Biochemist: The target is the Imm45 family immunity protein from Aliarcobacter butzleri: MIDAKNWIEIKDYDKNEIYRGSYFLFNTKYPFEDRVIMMLCQNKIDEEYPFFLITITGNKAGIFPYCVLPKDCLNKDSISVNTNWLINNWNKWVNEETALTSLYIKSNLDISEIDIILTE

The starting minibinder is: DEEFERYLKILEKYPDDPLVPNVYALKKILIALAKQYPPGSPEYKEAYRQLLDLMEYAVERVQEKEAQ

Backbone model:
């Protein structure tokens, strides 16, 4: 069960840049689980589609990319996804049924949240 | 594979739908995966099934849009 309380709605994300390693939480439809977390990854296979999303929750976690994002997603001066582009194009490229008020982003794990370093 | 090839032939008629370039880009990734995992391996089969499911969805979507 995924809790959106610690996530930011995409419309409230105040940066223009979304970097690889960012996470998206949103509702899906059959055949996927009701809610998923997907991670933004660089795609090194095809430069015309520089990013992909891959599920990190559920029984499809880590198997294969869910979708790719086209070069149009790129900011001019960084290797990142442009936030406004993603908001305007999420329904076309990622999931046509996502209500944007239910699309959440968490950019990176805060190092203060990583207690694995202390237990390794 | 009959099913995979059938879907590709349908999708190539609709290059303007974003799902179509998505399928082709993901196919490139699957081919790269096949260099590490033979087609009979569980890793390849799972990836193949996921792409095939997306292709089926994409075919349904482009055909629904055309019928409207």
């Amino acid at each position: 069960m995924i809790d959106a309380k610690n996530w930011i709605e995409i419309k409230d994300y105040d940066k223009n840049e979304i970097y690889r390693g960012s996470y998206f939480l949103f509702n899906t439809k059959y055949p996927f689980e009701d809610r998923v977390i997907m991670m933004l990854c660089q795609n090194k296979i095809d430069e015309e589609y520089p990013f992909f999303l891959i599920t990190i929750t559920g029984n499809k976690a880590g198997i294969f990319p869910y979708c790719v994002l086209p070069k149009d997603c790129l900011n001019k001066d960084s290797i990142s996804v442009n936030t406004n582009w993603l908001i305007n194009n999420w329904n076309k490229w990622v999931n046509e049924e996502t209500a944007l008020t239910s699309l959440y982003i968490k950019s990176n794990l805060d190092i203060s949240e990583i207690d694995i370093i202390l237990t390794e | 594979d009959e099913e995979f090839e059938r879907y590709l032939k349908i999708l190539e008629k609709y290059p303007d739908d974003p799902l179509v370039p998505n399928v082709y880009a993901l196919k490139k990734i699957l081919i790269a995966l096949a260099k590490q995992y033979p087609p009979g391996s569980p890793e390849y089969k799972e990836a193949y099934r996921q792409l095939l499911d997306l292709m089926e969805y994409a075919v349904e979507r482009v055909q629904e849009k055309e019928a409207q």

Structural biologist: All the structures and effects on binding discussed here are computed predictions, not laboratory measurements.

Biochemist: What does A47Q do in the binder's third helix?

Structural biologist: It is predicted to weaken binding, so the parent sequence stays. A47 rests against target F64, and with glutamine there the binder has no reliable placement. The longer, polar side chain may not fit beside that aromatic ring.

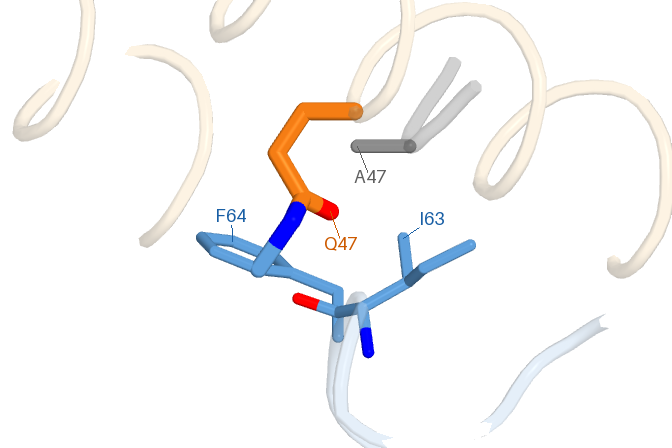
A47Q with target I63 and F64, showing the old side chain in gray, the new in orange and target residues in blue. Each close-up shows one of several predicted models, with close polar atoms joined by dashes; some don't hold up in repeat predictions, and the text doesn't count them.

Biochemist: What about N22W/L26V/Q50Y, across helices 2 and 3?

Structural biologist: Predicted affinity falls, and the mutant is dropped. In the parent sequence, N22 hydrogen-bonds to the backbone of target V68, L26 lies against target F64, P65 and V68, and Q50 hydrogen-bonds to the backbone of target F64 and P65. The mutant's position is too uncertain to describe new contacts, and no single change can be blamed.

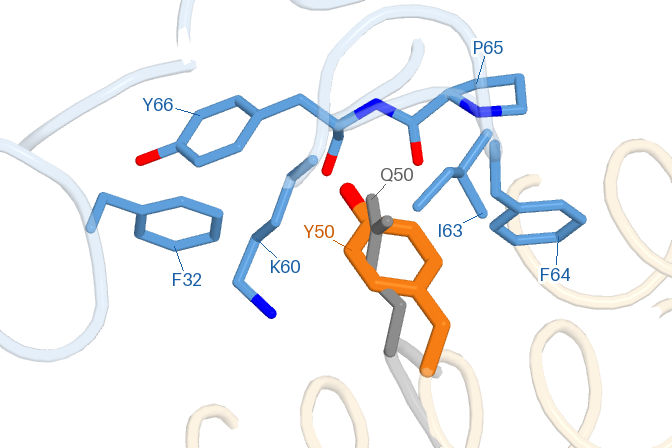
Q50Y superimposed on the parent's pose, with target F32, K60, I63, F64, P65 and Y66.

Biochemist: And P18V/A32P/A47G?

Structural biologist: The calculation disfavors it, so it is set aside. Binder P18 normally touches target K92 and W93, while binder A32 and A47 meet target I45 and F64 respectively. No dependable complex emerges for the mutant. Proline and glycine both tend to destabilize helices, which could contribute.

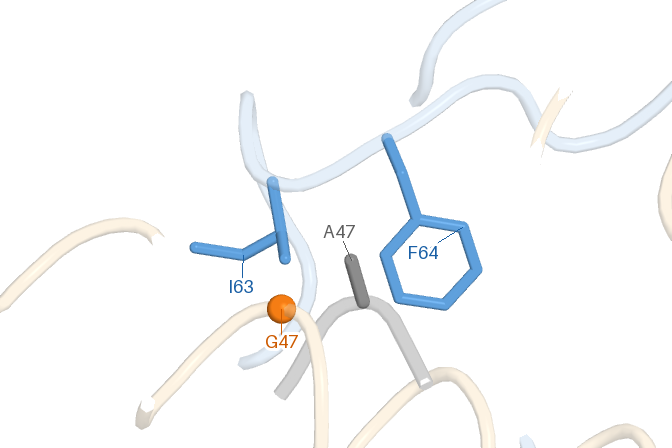
A47G beside target I63 and F64.

Biochemist: How does Q50F/L54R fare in helix 3?

Structural biologist: Predicted binding is stronger, and this becomes the parent sequence. Binder F50 trades glutamine's hydrogen bonds for packing against target F32, K60, I63, F64, P65 and Y66. Where L54 only grazes target Y66, R54 lies against it and hydrogen-bonds to its backbone. Salt bridges also appear from binder D53 to target K60 and from binder K65 to target E96. Either change, or both, could supply the benefit.

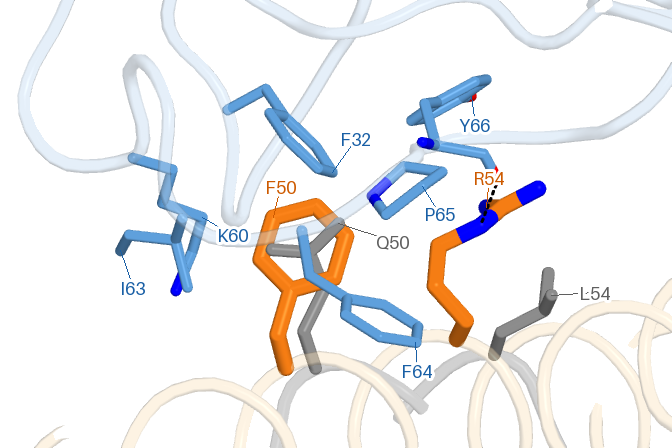
Q50F/L54R with target F32, K60, I63, F64, P65 and Y66.

Biochemist: What happens with R61K, further along that helix?

Structural biologist: Predicted affinity rises sharply, and the change is kept. Both side chains form salt bridges with target E96 and E97 and sit near the positive target K29, so their own contacts don't explain the size of the gain. Elsewhere, binder N22 gains contact with target W93, and binder L26 and R54 gain packing and a hydrogen bond, respectively, with target Y66. Perhaps lysine lets the helices settle differently.

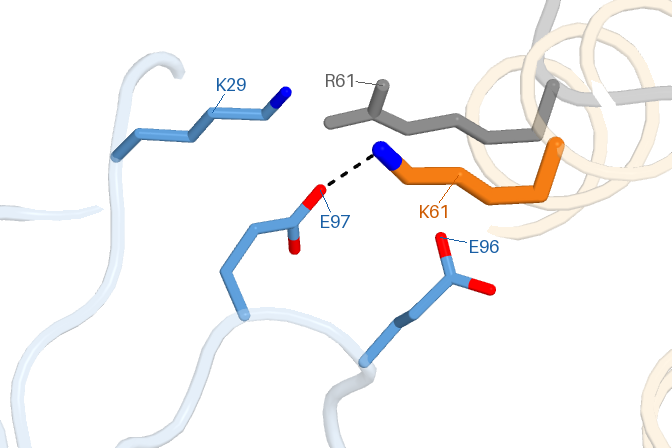
R61K with target K29, E96 and E97.

Biochemist: What is the effect of P21K/D53E/E60R?

Structural biologist: It is predicted to be beneficial, and all three changes carry forward. In helix 2, P21 only skims target Y49 and W93, whereas K21 leans on that tryptophan, whose ring may suit lysine's long chain. Binder E53 preserves aspartate's contact with target P31 and salt bridge to target K60. Position 60 of the binder has no consistent partner before or after. The individual contributions aren't separable.

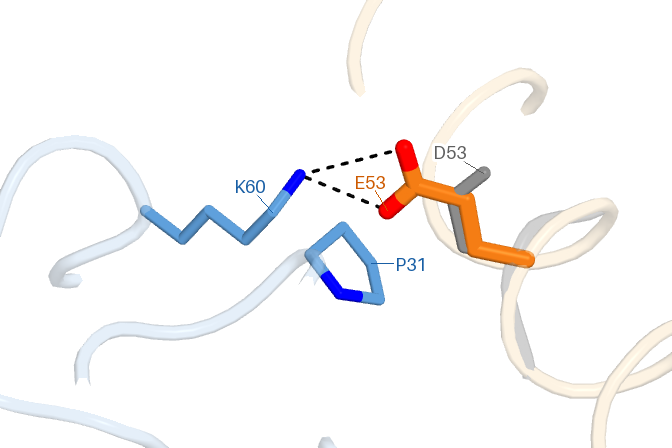
D53E with target P31 and K60.

Biochemist: Does the charge reversal K35E in helix 2 matter?

Structural biologist: It is predicted to be neutral, and the parent sequence keeps K35. Neither side chain makes lasting contact with the target, which probably explains the indifference to charge.

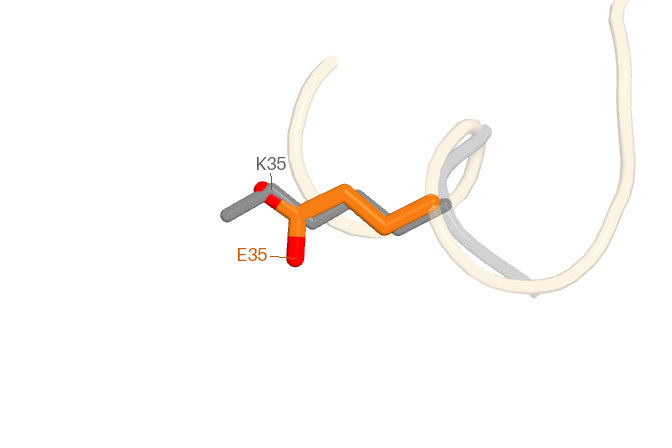
K35E, with no target residue near enough to draw.

Biochemist: Staying in helix 2, what about P18Y/K21I/K28H?

Structural biologist: Predicted binding is much weaker, so none of it is kept. Binder Y18 still touches target K92 and W93, and binder I21 reaches target Y49 as well as W93. H28 replaces lysine's salt bridge to target D46 with a hydrogen bond. A mostly uncharged histidine is plausibly a poorer partner for aspartate, though the other changes may share the cost.

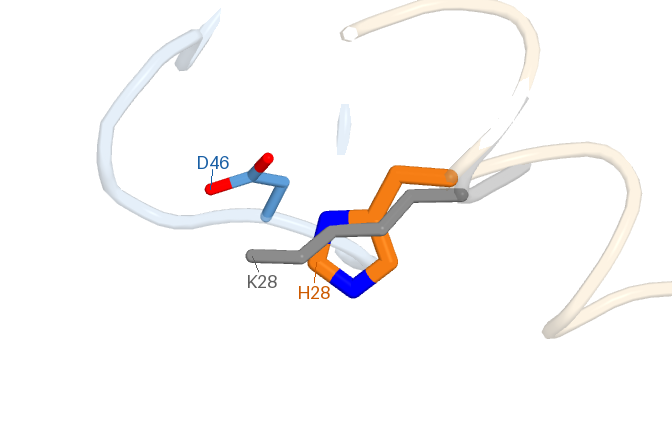
K28H beside target D46.

Biochemist: And R49E/K65R in helix 3?

Structural biologist: Predicted affinity is about level, and the parent sequence stands. Binder position 49 doesn't engage the target with either charge. R65 forms a salt bridge to target E96 that K65 lacks in the current parent, so an added ion pair need not bring a net gain.

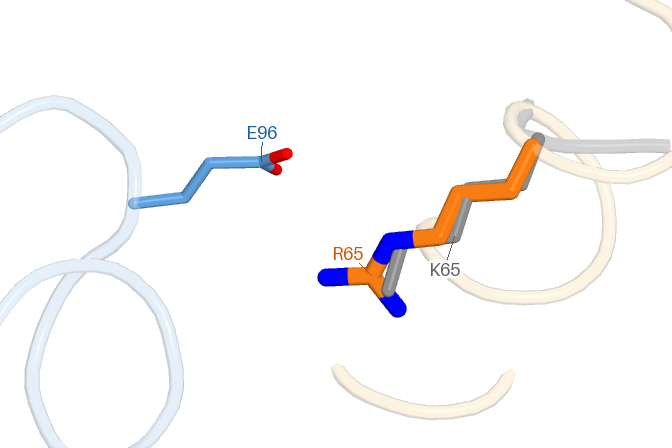
K65R beside target E96.

Biochemist: What comes of K13Q/E46D/Y48F?

Structural biologist: The calculation neither favors nor disfavors it, and it isn't adopted. Binder positions 13, in helix 1, and 48, in helix 3, have no regular target partners in either form. E46 rests on target I63, which the shorter D46 hardly reaches, suggesting that this contact contributes little.

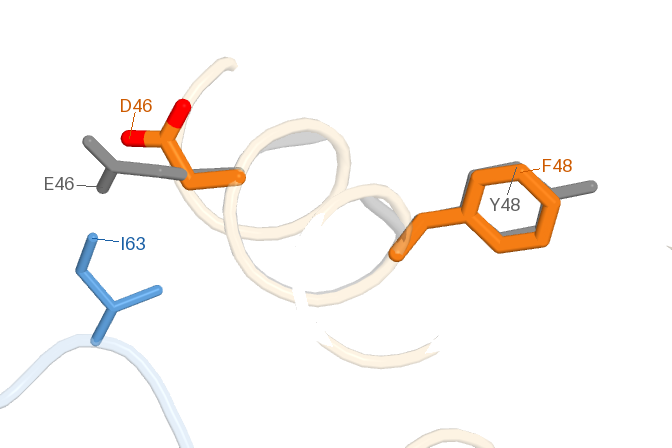
E46D/Y48F with target I63.

Biochemist: How about I31E/R54L/R60E?

Structural biologist: That mutant is predicted to be deleterious and is discarded. Binder R54 touches target F32 and Y66, hydrogen-bonding to the tyrosine's backbone and side chain. Leucine's side chain cannot make those bonds and retains only the packing on target Y66. Binder positions 31 and 60 lack stable target contacts either way, so the lost bonds are a reasonable suspect, although the added negative charge might also count.

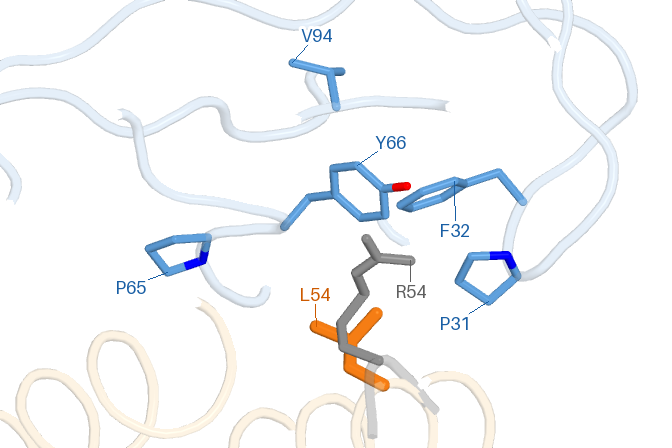
R54L with target P31, F32, P65, Y66 and V94.

Biochemist: What does L26I/F50L give?

Structural biologist: Predicted affinity falls steeply, and the parent sequence is retained. Binder L26 covers target F64, P65 and C67, but I26 reaches only the phenylalanine. Binder L50 keeps target K60 and F64 while losing target F32, I63, P65 and Y66. Both helices thus pack less extensively, and this pair alone can't show which loss matters.

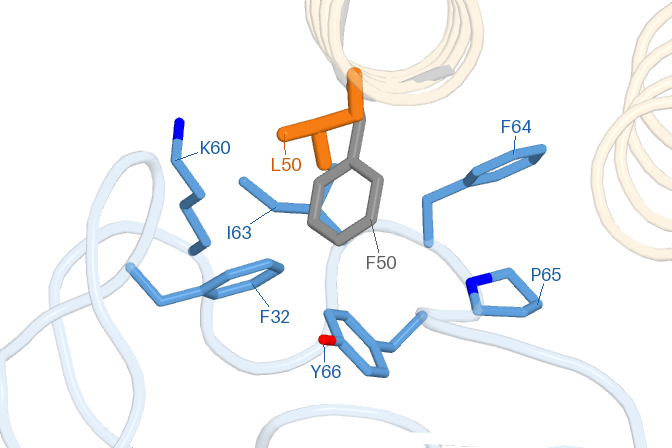
F50L with target F32, K60, I63, F64, P65 and Y66.

Biochemist: And E46D/Y57E/K65R, all in helix 3?

Structural biologist: It is predicted to strengthen binding and becomes the parent sequence. Binder Y57 hydrogen-bonds to target E97 and the backbone of target E96. E57 instead forms a salt bridge with target K29, despite lying near the negative target E97. Binder R65 pairs with target E96, and D46 largely lets go of target I63. E46D and K65R each appear in earlier neutral mutants, which hints at a role for Y57E without isolating it.

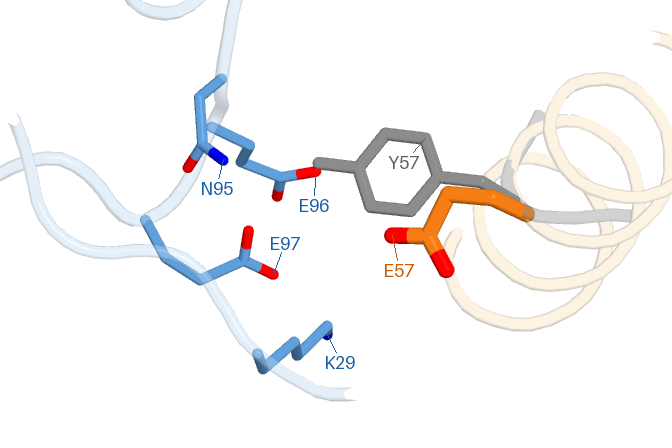
Y57E with target K29, N95, E96 and E97.

Biochemist: What about L30I in helix 2?

Structural biologist: It is strongly disfavored by the calculation, so L30 stays. Both isomers touch target F64, but in the mutant, binder L26 and I29 lose that ring and binder F50 loses target Y66. Isoleucine branches closer to the backbone, which may disturb the fit of the surrounding hydrophobic cluster.

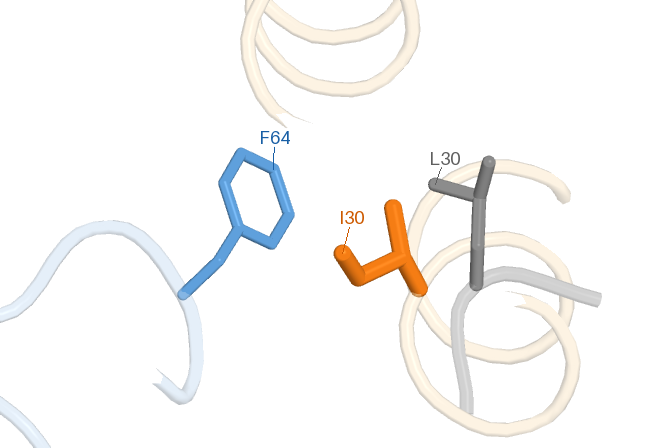
L30I beside target F64.

Biochemist: How does N22D behave, earlier in that helix?

Structural biologist: Predicted binding is weaker, and N22 is retained. Aspartate keeps the contact with target C67 and the hydrogen bond to the backbone of target V68, but loses the one to the backbone of target W93. Asparagine's amide can both donate and accept hydrogen bonds, whereas a carboxylate only accepts, so the site probably needs the donor too.

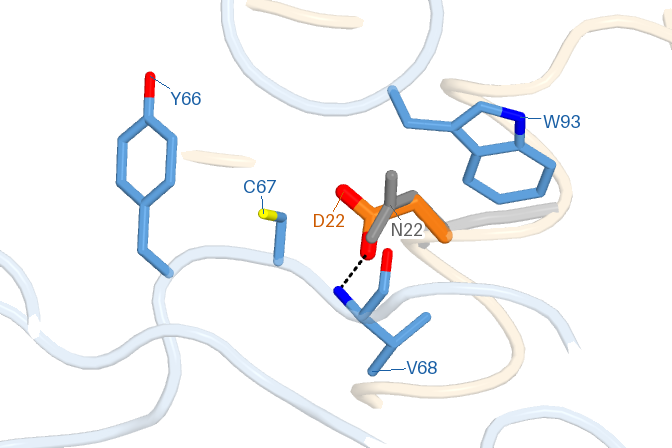
N22D with target Y66, C67, V68 and W93.

Biochemist: What does L26I do by itself?

Structural biologist: It is predicted to weaken binding greatly and isn't kept. Leucine's fit against target F64, P65 and C67 gives way to a complex too uncertain to interpret. Since size and hydrophobicity are conserved, shape is the likely cause. This change might also account for the L26I/F50L result.

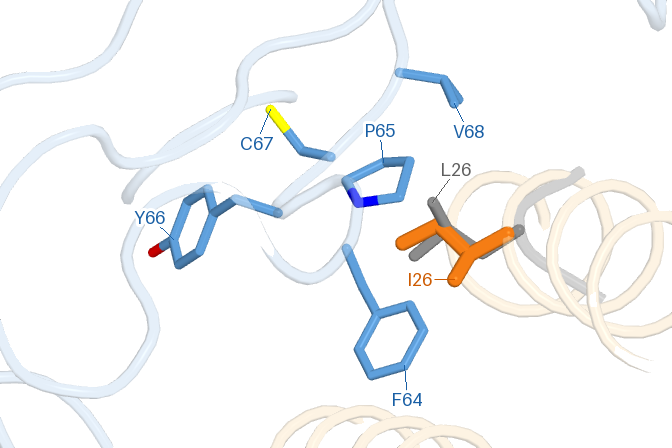
L26I with target F64, P65, Y66, C67 and V68.

Biochemist: And L30A/K61N?

Structural biologist: Predicted affinity falls a long way, leaving the parent sequence in place. Binder A30 still touches target F64, though alanine offers less hydrophobic surface. The short, neutral N61 loses lysine's salt bridges to target E96 and E97, and binder E57 loses its bridge to target K29. Poorer packing and lost charge pairing could both contribute.

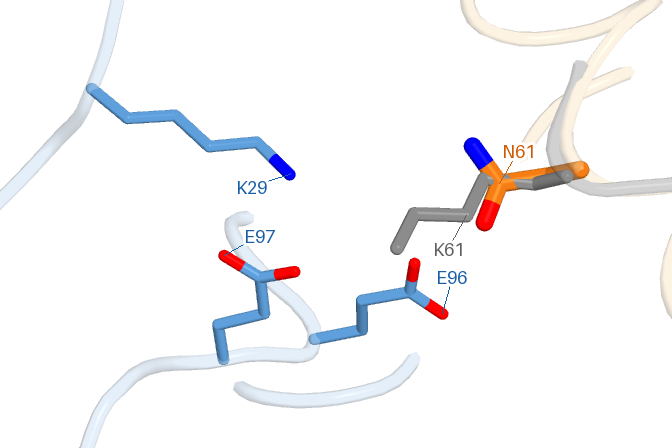
K61N with target K29, E96 and E97.

Biochemist: What happens with L26V/L30E?

Structural biologist: It is predicted to be highly deleterious and is dropped. Both parent leucines contact target F64, while the mutant cannot be placed on the target with confidence. Valine is shorter and branches early, and glutamate would put a charge against a nonpolar ring, so either might disrupt the cluster.

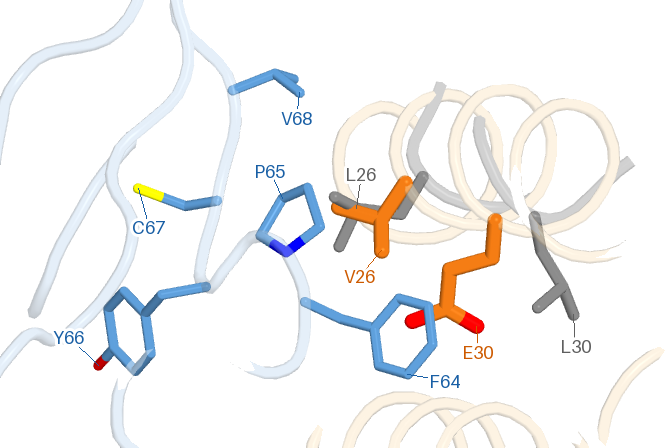
L26V/L30E with target F64, P65, Y66, C67 and V68.

Biochemist: How does F50E fare in helix 3?

Structural biologist: Predicted binding is about the same, and F50 stays. Glutamate still lies against target K60, I63 and F64 and adds a salt bridge to that lysine, while giving up target F32, P65 and Y66. Binder L33, E53 and E57 also lose their links to target F64, P31 and K29, respectively. The new ion pair may offset these losses, so an aromatic ring doesn't appear essential here.

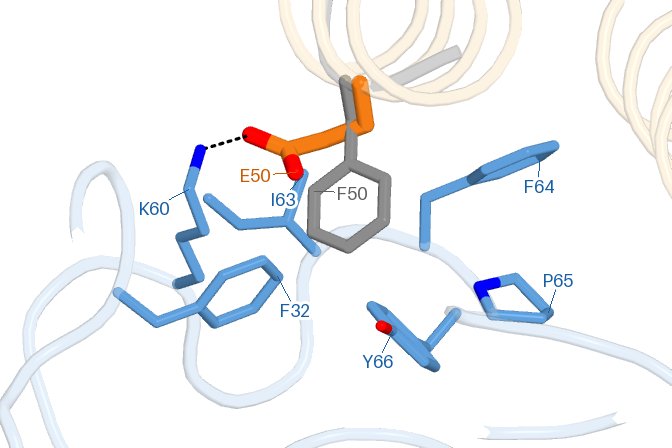
F50E with target F32, K60, I63, F64, P65 and Y66.

Biochemist: Which design is best overall?

Structural biologist: The one carrying P21K/E46D/Q50F/D53E/L54R/Y57E/E60R/R61K/K65R. Its predicted binding is much stronger than the starting design's, and its interface is modelled with confidence.

Its sequence is: DEEFERYLKILEKYPDDPLVKNVYALKKILIALAKQYPPGSPEYKDAYRFLLERMEEAVRKVQEREAQ

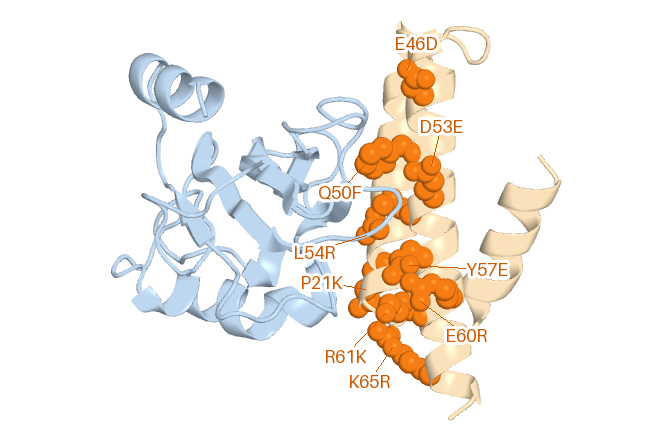
The whole final complex, with the target pale blue, the binder pale orange and side chains that differ from the start as orange spheres.

Biochemist: So what does this target want from a binder?

Structural biologist: The predictions favor a closely fitted hydrophobic cluster around target F64. That means leucine at binder positions 26 and 30 and a small alanine at 47, with binder I29 and L33 also touching the ring. They favor asparagine at binder position 22, hydrogen-bonding to the target backbone. Binder position 50 accepts either phenylalanine for broad packing or glutamate paired with target K60.

Around that cluster, they favor lysine over arginine at binder position 61, facing target E96 and E97. Support for other residues comes only from combined changes: binder K21 on target W93, K28 opposite target D46, E53 opposite target K60, R54 bonding to target Y66, and E57 opposite target K29.

The calculations argue against isoleucine at binder position 26 or 30, glutamine at 47 and aspartate at 22, and, less directly, against removing the positive side chains at 28, 54 and 61. Around target F64 especially, they favor keeping a side chain's shape as well as its hydrophobicity.